# Reading an interface: a minibinder against a PadR family transcriptional regulator

Target, a PadR family transcriptional regulator from Candidatus Parcubacteria bacterium: MEPFERFKKLNTEGNLWIYLLSLGKETVNEEEVRQIIFERFGFLPGSFLLKRVIHRLKNQGYLQTQKYKGKSAFKTTEKGEKELEKMKNFCQELLQKI

Starting design, a minibinder: GIFEDVVEEELKLVPPKHKEIYRAVAKEAKRRVEAKGLKLETVSVDEFVEIFLEVYNELKDKYGANIDDDRVKSFGKALIEDAKEQYAEAANQ

The two are predicted to dock like this:
């Protein structure tokens, strides 16, 4: 696998939490997440991986369960927003150094 | 069967204009996997995705399609991964 192809794999589905925390800044319906990710970011996470990562983020306190129009949804917590900001700052610093 | 059901569920996630090419590619990719003596339940994800992209590139002109290769690969990957999970769930019933 070419180095850049590996980078894309690791930083799309391999770091799905980035996209979930970003989408959850506003309450998002869980059933729409795969379509939104595919449309906006150009990759399609598997449905089982997505469910597992969402569950893990809720358990760790980065996402909270919500309801939106009677359907299962989630929203990013303050803890989740802080974690996303750490990632953004890391990337900004990295891009300035390379 | 299971694979075809997963294909139809995943097709709900793509633009309407792409549904027929993805359906055709999935059908032919399945045929090629089986023609090699492999099973969808156990074929490696990488091998399926290679076949899926190959088939897409052979069929795209017939369907007038111009979908980015990375999107096609990602769809094929999600498709086979979800199908494998469904096969595994069925085996545990």
């Amino acid at each position: 696998m070419e180095p850049f192809e590996r980078f894309k794999k690791l930083n799309t589905e391999g770091n799905l939490w980035i996209y979930l925390l970003s989408l959850g800044k506003e309450t998002v319906n869980e059933e729409e997440v795969r379509q939104i990710i595919f449309e906006r970011f150009g990759f399609l996470p598997g449905s089982f991986l997505l469910k597992r990562v969402i569950h893990r983020l809720k358990n760790q306190g980065y996402l909270q369960t919500q309801k939106y129009k009677g359907k299962s949804a989630f929203k990013t917590t303050e803890k989740g927003e802080k974690e996303l900001e750490k990632m953004k700052n890391f990337c900004q610093e990295l891009l300035q150094k390379i | 069967g299971i694979f075809e059901d997963v294909v139809e569920e995943e097709l709900k996630l793509v633009p309407p204009k792409h549904k027929e090419i993805y359906r055709a590619v999935a059908k032919e990719a399945k045929r090629r996997v089986e023609a090699k003596g492999l099973k969808l339940e156990t074929v490696s994800v990488d091998e399926f995705v290679e076949i899926f992209l190959e088939v897409y590139n052979e069929l795209k002109d017939k369907y007038g399609a111009n979908i980015d290769d990375d999107r096609v690969k990602s769809f094929g990957k999600a498709l086979i991964e979800d199908a494998k999970e469904q096969y595994a769930e069925a085996a545990n019933q």

Every structure and every outcome described here comes from a computational model; none of it has been measured in an experiment.

## The end of helix 4, near Phe48

Would changing glutamine 86 to leucine in the starting design, our first baseline, likely compromise the binder's hold on the target?

Prediction: Unlikely; the hold would probably tighten. Residue 86 lies on the binder's helix 4, where the glutamine only grazes the target's Phe48. The leucine packs against that ring, and the binder's neighbouring Glu85 gains a salt bridge with the target's Arg52. A greasy side chain probably suits an aromatic neighbour better than a polar one. Leucine 86 joins the baseline.

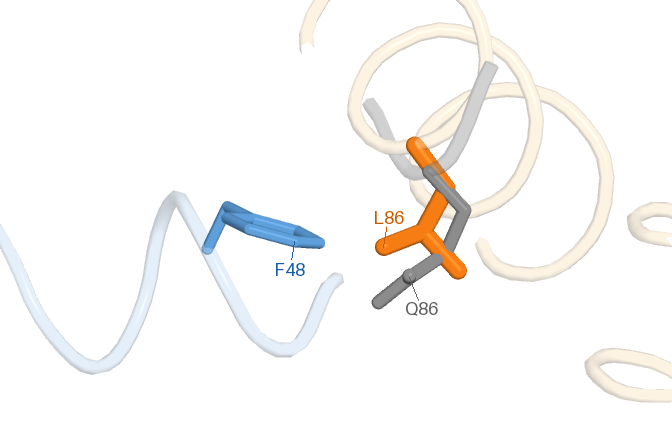
Glutamine 86 to leucine beside the target's Phe48, with the old side chain in gray, the new one in orange and the target in blue. These views use one predicted model apiece and draw its polar contacts as dashes; the text goes by what most predictions agree on, which may be fewer bonds.

## Helix 1, facing Arg34 and Leu44

If leucine 13 were changed to aspartate, would you call the result a stronger or weaker binder?

Prediction: Weaker, and by a wide margin. Leucine 13, on the binder's helix 1, packs against the target's Arg34, Gln35 and Leu44. With aspartate the model no longer settles on a way of docking, so there are no new contacts to read. The likely problem is a charged side chain where a nonpolar one had been packing. The baseline keeps leucine 13.

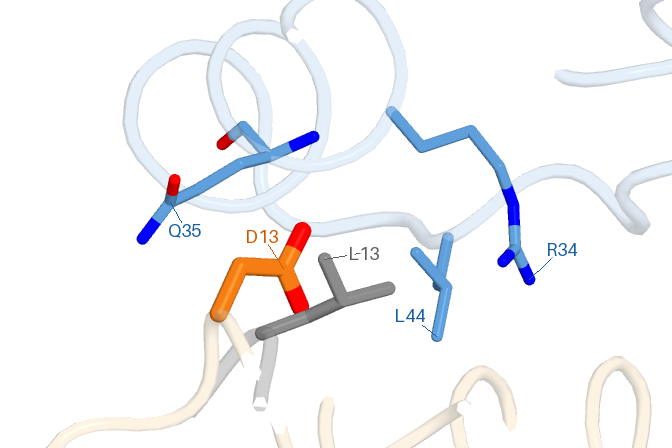
Leucine 13 to aspartate, laid onto the earlier design's pose, near the target's Arg34, Gln35 and Leu44.

## Helix 4, from Asp82 to Glu85

Quick sanity check on a paired change, aspartate 46 to alanine with aspartate 82 to leucine: gain, loss, or wash?

Prediction: Loss, and a large one. Aspartate 46, on helix 3, has no steady contact with the target before or after. Aspartate 82, on helix 4, forms a salt bridge with the target's Arg34, hydrogen bonds with Ser47 and packs on Gly46, Ser47 and Phe48. Leucine keeps only the Phe48 packing. Losing those polar contacts may well explain the drop, but the pair cannot prove which change is responsible. Neither is kept.

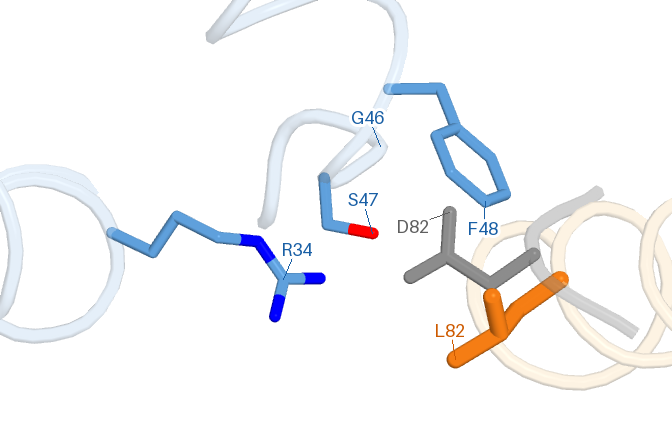
Aspartate 82 to leucine near the target's Arg34, Gly46, Ser47 and Phe48.

Does changing aspartate 82 to isoleucine, this time alone, cost us anything in binding to the target?

Prediction: Yes, binding is lost, plainly though not drastically. The isoleucine still packs on the target's Phe48, but the salt bridge with Arg34 and the hydrogen bonds with Ser47 disappear. A nonpolar side chain cannot replace either, which probably accounts for the loss. Aspartate 82 stays in the baseline.

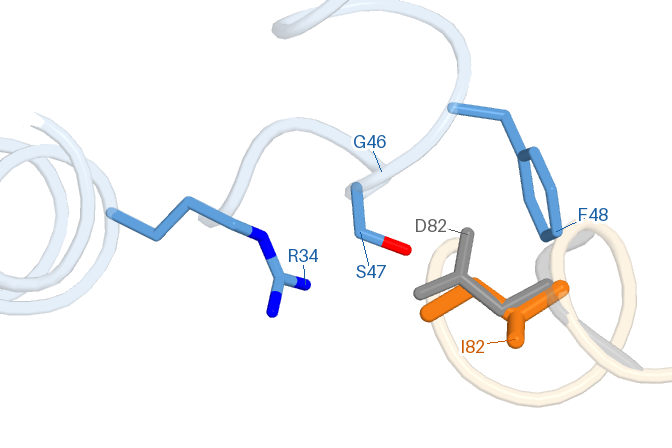
Aspartate 82 to isoleucine near the target's Arg34, Gly46, Ser47 and Phe48.

One turn further along helix 4, does changing glutamate 85 to leucine reduce the binder's affinity for the target?

Prediction: Yes, it reduces it, and heavily. Glutamate 85 packs on the target's Phe48 and forms a salt bridge with Arg52. With leucine there is no dependable docked pose. The change removes both the charge and the polarity of the side chain, and this result alone cannot say which matters. The baseline keeps glutamate 85.

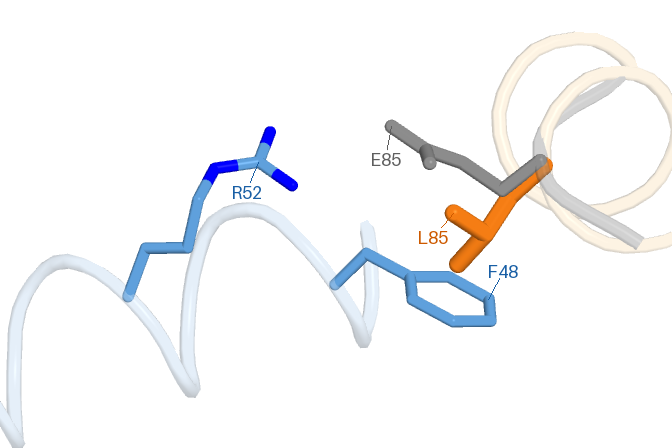
Glutamate 85 to leucine, laid onto the earlier design's pose, near the target's Phe48 and Arg52.

## The middle of helix 4, from Asp70 to Ala78

Would changing aspartate 70 to glutamine together with alanine 78 to isoleucine tighten or loosen the grip on the target?

Prediction: Loosen it, severely. In the baseline, aspartate 70 forms a salt bridge with the target's Lys8, and alanine 78 packs on Leu44. Both sit on helix 4. With the two changes in place, the model finds no pose it can stand behind. Glutamine gives up a charge and isoleucine adds bulk; either could be at fault, and the pair does not separate them. Both are dropped.

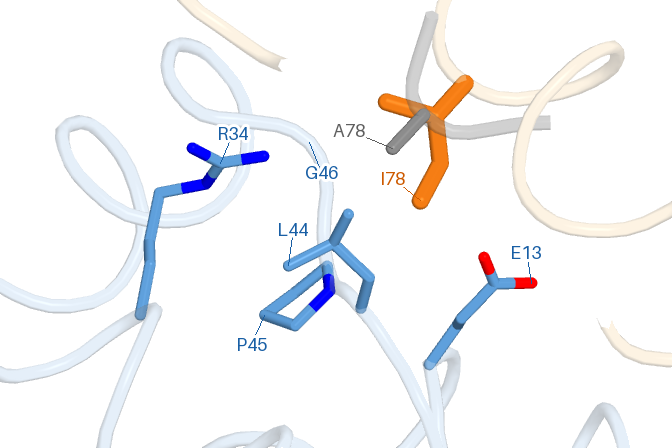
Alanine 78 to isoleucine near the target's Glu13, Arg34, Leu44, Pro45 and Gly46.

Would changing arginine 71 to methionine likely compromise the hold of the binder on the target?

Prediction: Yes, likely compromising it by a large amount. Arginine 71, also on helix 4, packs on the target's Phe38 and Gly42, and its side chain hydrogen-bonds to the backbone of Phe38. Methionine still packs on Phe38 but loses the rest. Its nonpolar side chain cannot make that hydrogen bond, which is a probable reason for the fall. The baseline keeps arginine 71.

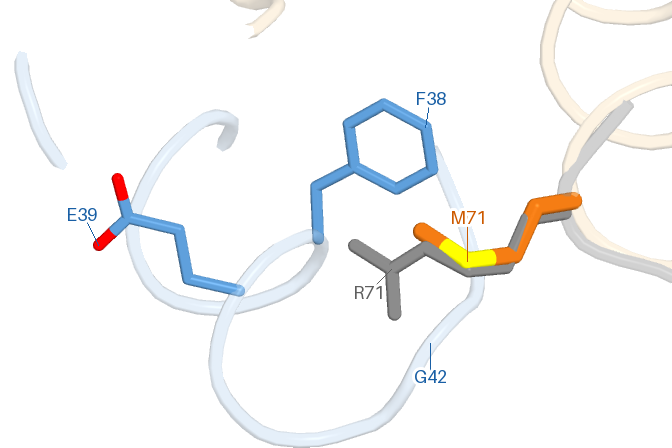
Arginine 71 to methionine near the target's Phe38, Glu39 and Gly42.

## Helix 1 again, at Glu10

If glutamate 10 were changed to serine, would you call the result a stronger or weaker binder?

Prediction: Stronger. That may surprise you, because glutamate 10, on helix 1, forms a salt bridge with the target's Arg34, while serine has no steady contact with the target at all. The contacts do not explain the gain. They do show that Arg34 keeps a partner, since the binder's Asp82 still pairs with it. Serine 10 joins leucine 86 in the baseline.

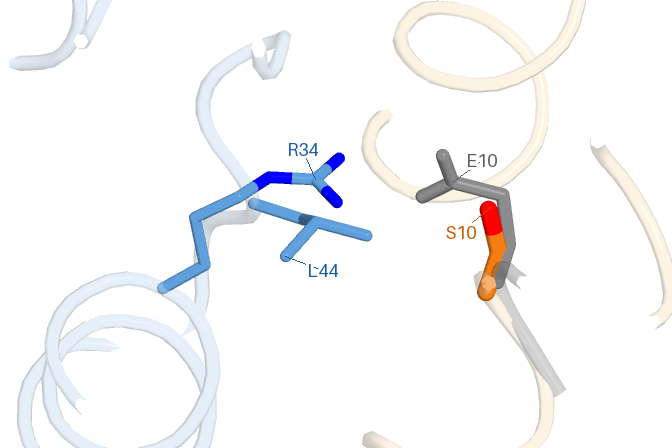
Glutamate 10 to serine near the target's Arg34 and Leu44.

## Helix 4 again, at Ala78, Asp82 and Glu85

Quick sanity check on alanine 78 to leucine, made alone: gain, loss, or wash?

Prediction: Loss, and a large one. Alanine 78 packs on the target's Leu44; once it is leucine, the model offers no trustworthy pose. Leucine is just as greasy in character but much larger, so size is the likelier problem. The small alanine stays.

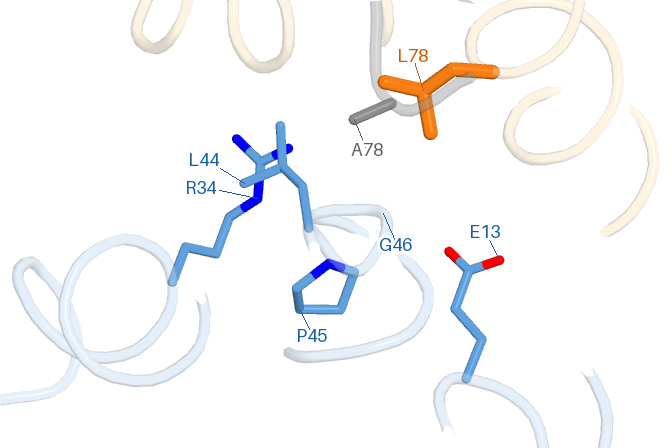
Alanine 78 to leucine near the target's Glu13, Arg34, Leu44, Pro45 and Gly46.

Does changing aspartate 82 to valine cost us anything in binding to the target?

Prediction: Yes, a great deal of binding is lost. Aspartate 82 brings its salt bridge with the target's Arg34 and its hydrogen bonds with Ser47; with valine, no reliable pose emerges. Like the other nonpolar replacements here, valine can supply neither kind of contact, a plausible reason for the result. Aspartate 82 remains in the baseline.

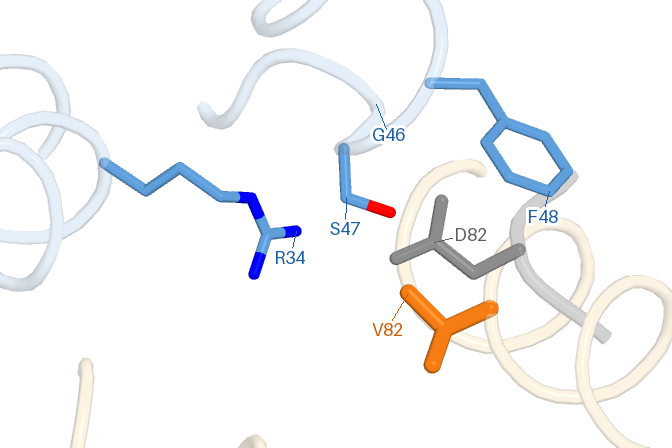
Aspartate 82 to valine near the target's Arg34, Gly46, Ser47 and Phe48.

Does changing glutamate 85 to glutamine reduce the binder's affinity for the target?

Prediction: No, it leaves it about as it is. Glutamine still packs on the target's Phe48, although the salt bridge with Arg52 is gone. That bridge therefore seems to add little, and a polar but uncharged side chain appears acceptable here. With no gain to bank, the baseline keeps glutamate 85.

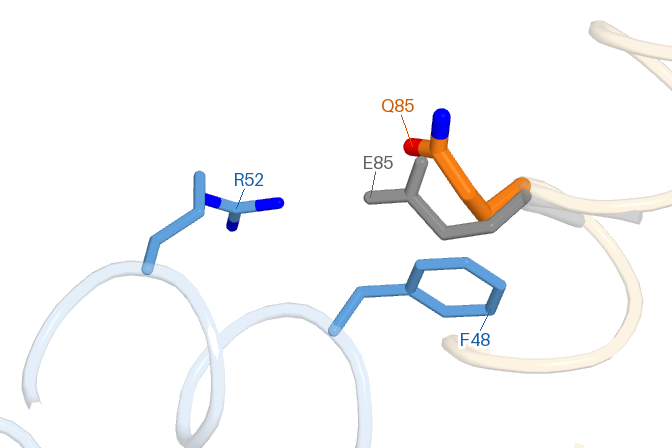
Glutamate 85 to glutamine near the target's Phe48 and Arg52.

## Helix 1, the loop after it, and helix 2

Would changing valine 14 to serine tighten or loosen the grip on the target?

Prediction: Neither, likely. Valine 14 sits in the loop just after helix 1 and packs on the target's Phe38. The smaller, more polar serine makes only slight contact with that ring, yet the outcome hardly moves. This packing probably contributes little to the hold. Valine 14 stays.

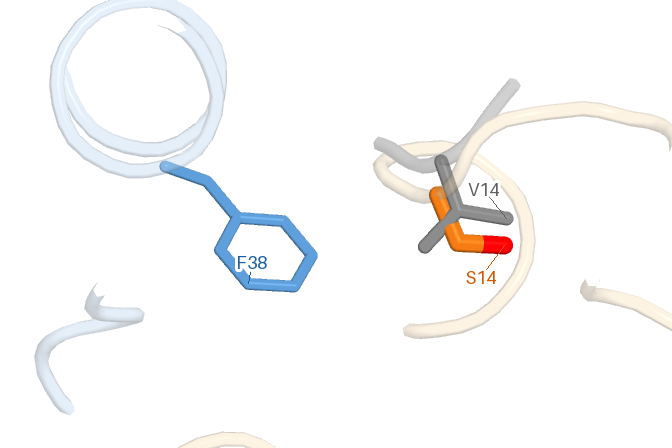
Valine 14 to serine near the target's Phe38.

Would changing leucine 13 to asparagine likely compromise the hold of the binder on the target?

Prediction: Yes, likely compromising it. In the current baseline, leucine 13 packs on the target's Arg34. Asparagine reaches more of the target, packing on Arg34, Gln35 and Leu44 and hydrogen-bonding to the backbone of Gln35. Even so, the design is worse, so extra contacts are no guarantee. A polar side chain may simply suit this spot poorly. The baseline keeps leucine 13.

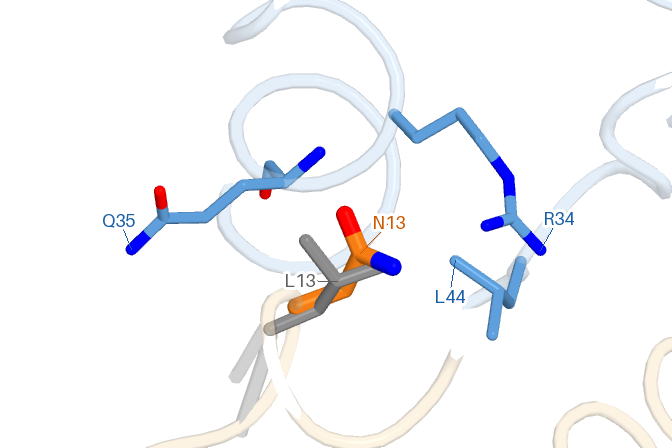
Leucine 13 to asparagine near the target's Arg34, Gln35 and Leu44.

If tyrosine 22 were changed to histidine, would you call the result a stronger or weaker binder?

Prediction: Neither; comparable to before. Tyrosine 22, on helix 2, makes only marginal contact with the target's Phe38, and histidine makes no steady contact. There was little to lose, which fits the flat result. The tyrosine stays.

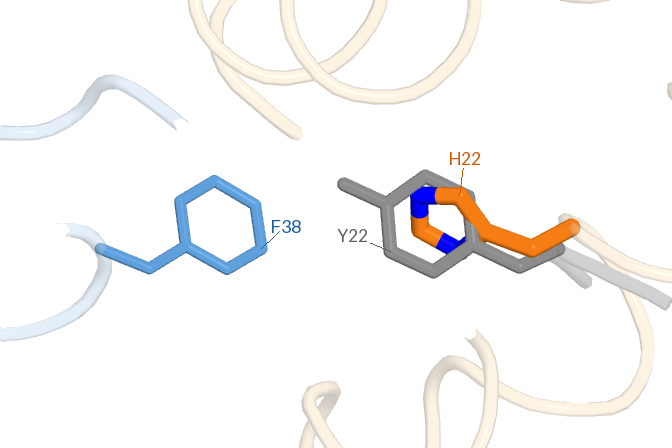
Tyrosine 22 to histidine near the target's Phe38.

Quick sanity check on a pair, leucine 13 to alanine with glycine 64 to asparagine: gain, loss, or wash?

Prediction: Gain. Alanine 13 packs on the target's Arg34 and Gln35, so a small nonpolar side chain can still hold this part of helix 1 against the target. Residue 64, in a loop, has no steady contact with the target either way. The contacts do not fully explain the improvement, and the pair does not show which change earns it. Both are carried into the baseline.

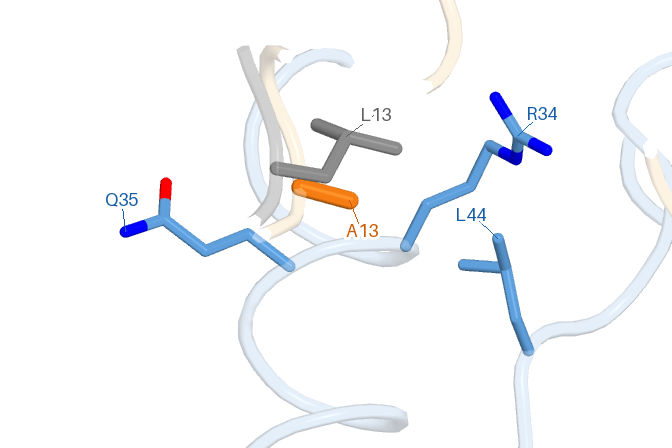
Leucine 13 to alanine near the target's Arg34, Gln35 and Leu44.

## Helix 4, at Arg71 and Ser74

Does changing arginine 71 to glutamate together with serine 74 to tyrosine cost us anything in binding to the target?

Prediction: Yes, much of the binding is lost. In the baseline, arginine 71 hydrogen-bonds to the backbone of the target's Phe38, and serine 74 does the same to the backbone of Leu44. Both bonds vanish, though glutamate still packs on Phe38 and tyrosine on Phe43. Their loss is a likely cause, but the shares of the two changes cannot be told apart. Neither is kept.

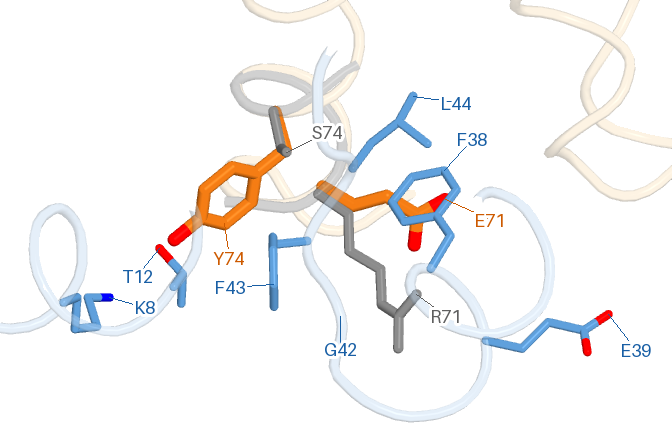
Arginine 71 to glutamate and serine 74 to tyrosine, near target residues including Phe38, Gly42, Phe43 and Leu44.

Does a gentler pair, arginine 71 to lysine with serine 74 to alanine, reduce the binder's affinity for the target?

Prediction: Yes, it reduces it, plainly. Lysine keeps the positive charge and the packing on the target's Phe38, but not the hydrogen bond to its backbone. Alanine loses the bond to Leu44 and merely brushes its surroundings. Keeping the charge is evidently not enough to rescue the pair, though the blame cannot be divided. The baseline is unchanged.

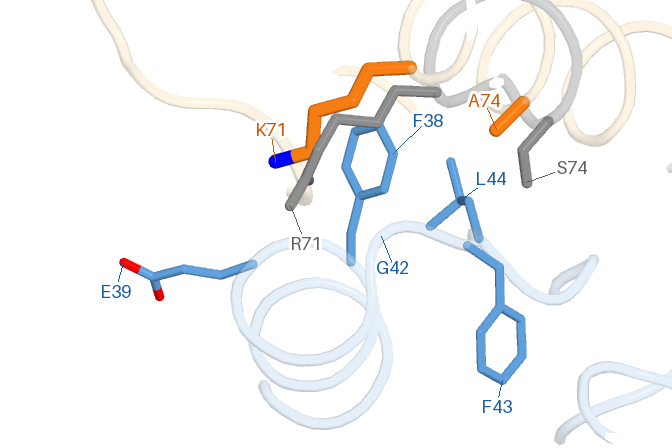
Arginine 71 to lysine and serine 74 to alanine, near the target's Phe38, Glu39, Gly42, Phe43 and Leu44.

Would changing serine 74 to valine, on its own, tighten or loosen the grip on the target?

Prediction: Loosen it, by a wide margin. Valine packs on the target's Phe38, Phe43 and Leu44, more widely than serine does, but it cannot hydrogen-bond to the backbone of Leu44. That missing bond probably outweighs the added greasy contact. Serine 74 stays.

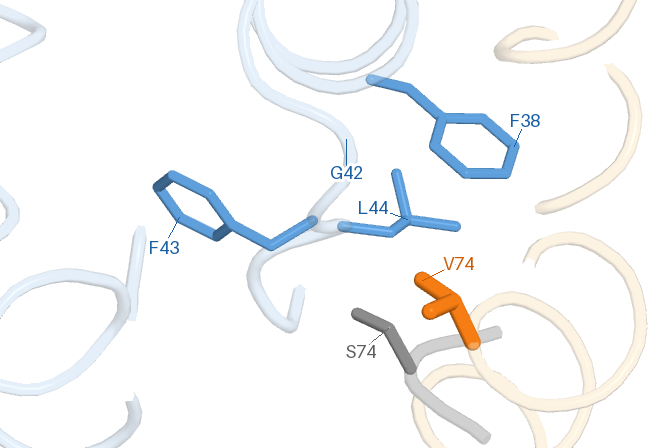
Serine 74 to valine near the target's Phe38, Gly42, Phe43 and Leu44.

Would changing serine 74 to aspartate likely compromise the hold of the binder on the target?

Prediction: Yes, likely compromising it badly. Aspartate still packs on the target's Phe43, but the hydrogen bond to the backbone of Leu44 is absent. Being polar is apparently not sufficient here; serine's small, uncharged side chain seems to fit the role better. The baseline keeps serine 74.

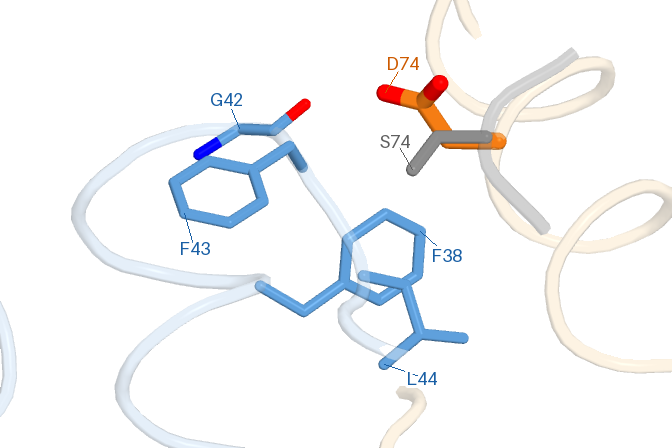
Serine 74 to aspartate near the target's Phe38, Gly42, Phe43 and Leu44.

## The final design and what this target wants

The overall best design carries serine 10, alanine 13, asparagine 64 and leucine 86, and is predicted to bind far better than the starting design.

Final design: GIFEDVVEESLKAVPPKHKEIYRAVAKEAKRRVEAKGLKLETVSVDEFVEIFLEVYNELKDKYNANIDDDRVKSFGKALIEDAKELYAEAANQ

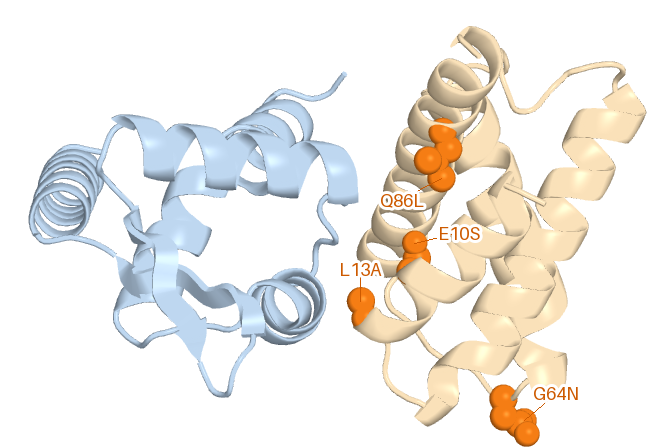
The whole final complex, with the target in pale blue, the binder in pale orange and the side chains that differ from the start as orange spheres.

The predictions favor a binder whose helix 4 carries most of the interface. At position 82 they favor aspartate, which can meet the target's Arg34 and Ser47; nonpolar replacements do poorly. At 74 they favor serine, bonded to the backbone of Leu44, over either a greasier or a charged side chain. At 71 they favor arginine beside Phe38: methionine alone fails, while the evidence on lysine and glutamate is clouded by paired changes.

Position 78, against Leu44, calls for something small; leucine fails alone, and isoleucine fails in a pair. Near Phe48, leucine suits position 86, while position 85 accepts glutamate or glutamine but not leucine. One turn can therefore want grease at one position and polarity at the next.

On helix 1, position 13 seems to want a nonpolar side chain, with alanine promising but tested only alongside another change. Aspartate and asparagine are best avoided there. Position 10 does not need its salt bridge, and positions 14 and 22 look tolerant of the changes tried. Above all, the predictions advise against judging a change by how much it touches: what matters more is whether the side chain suits its place.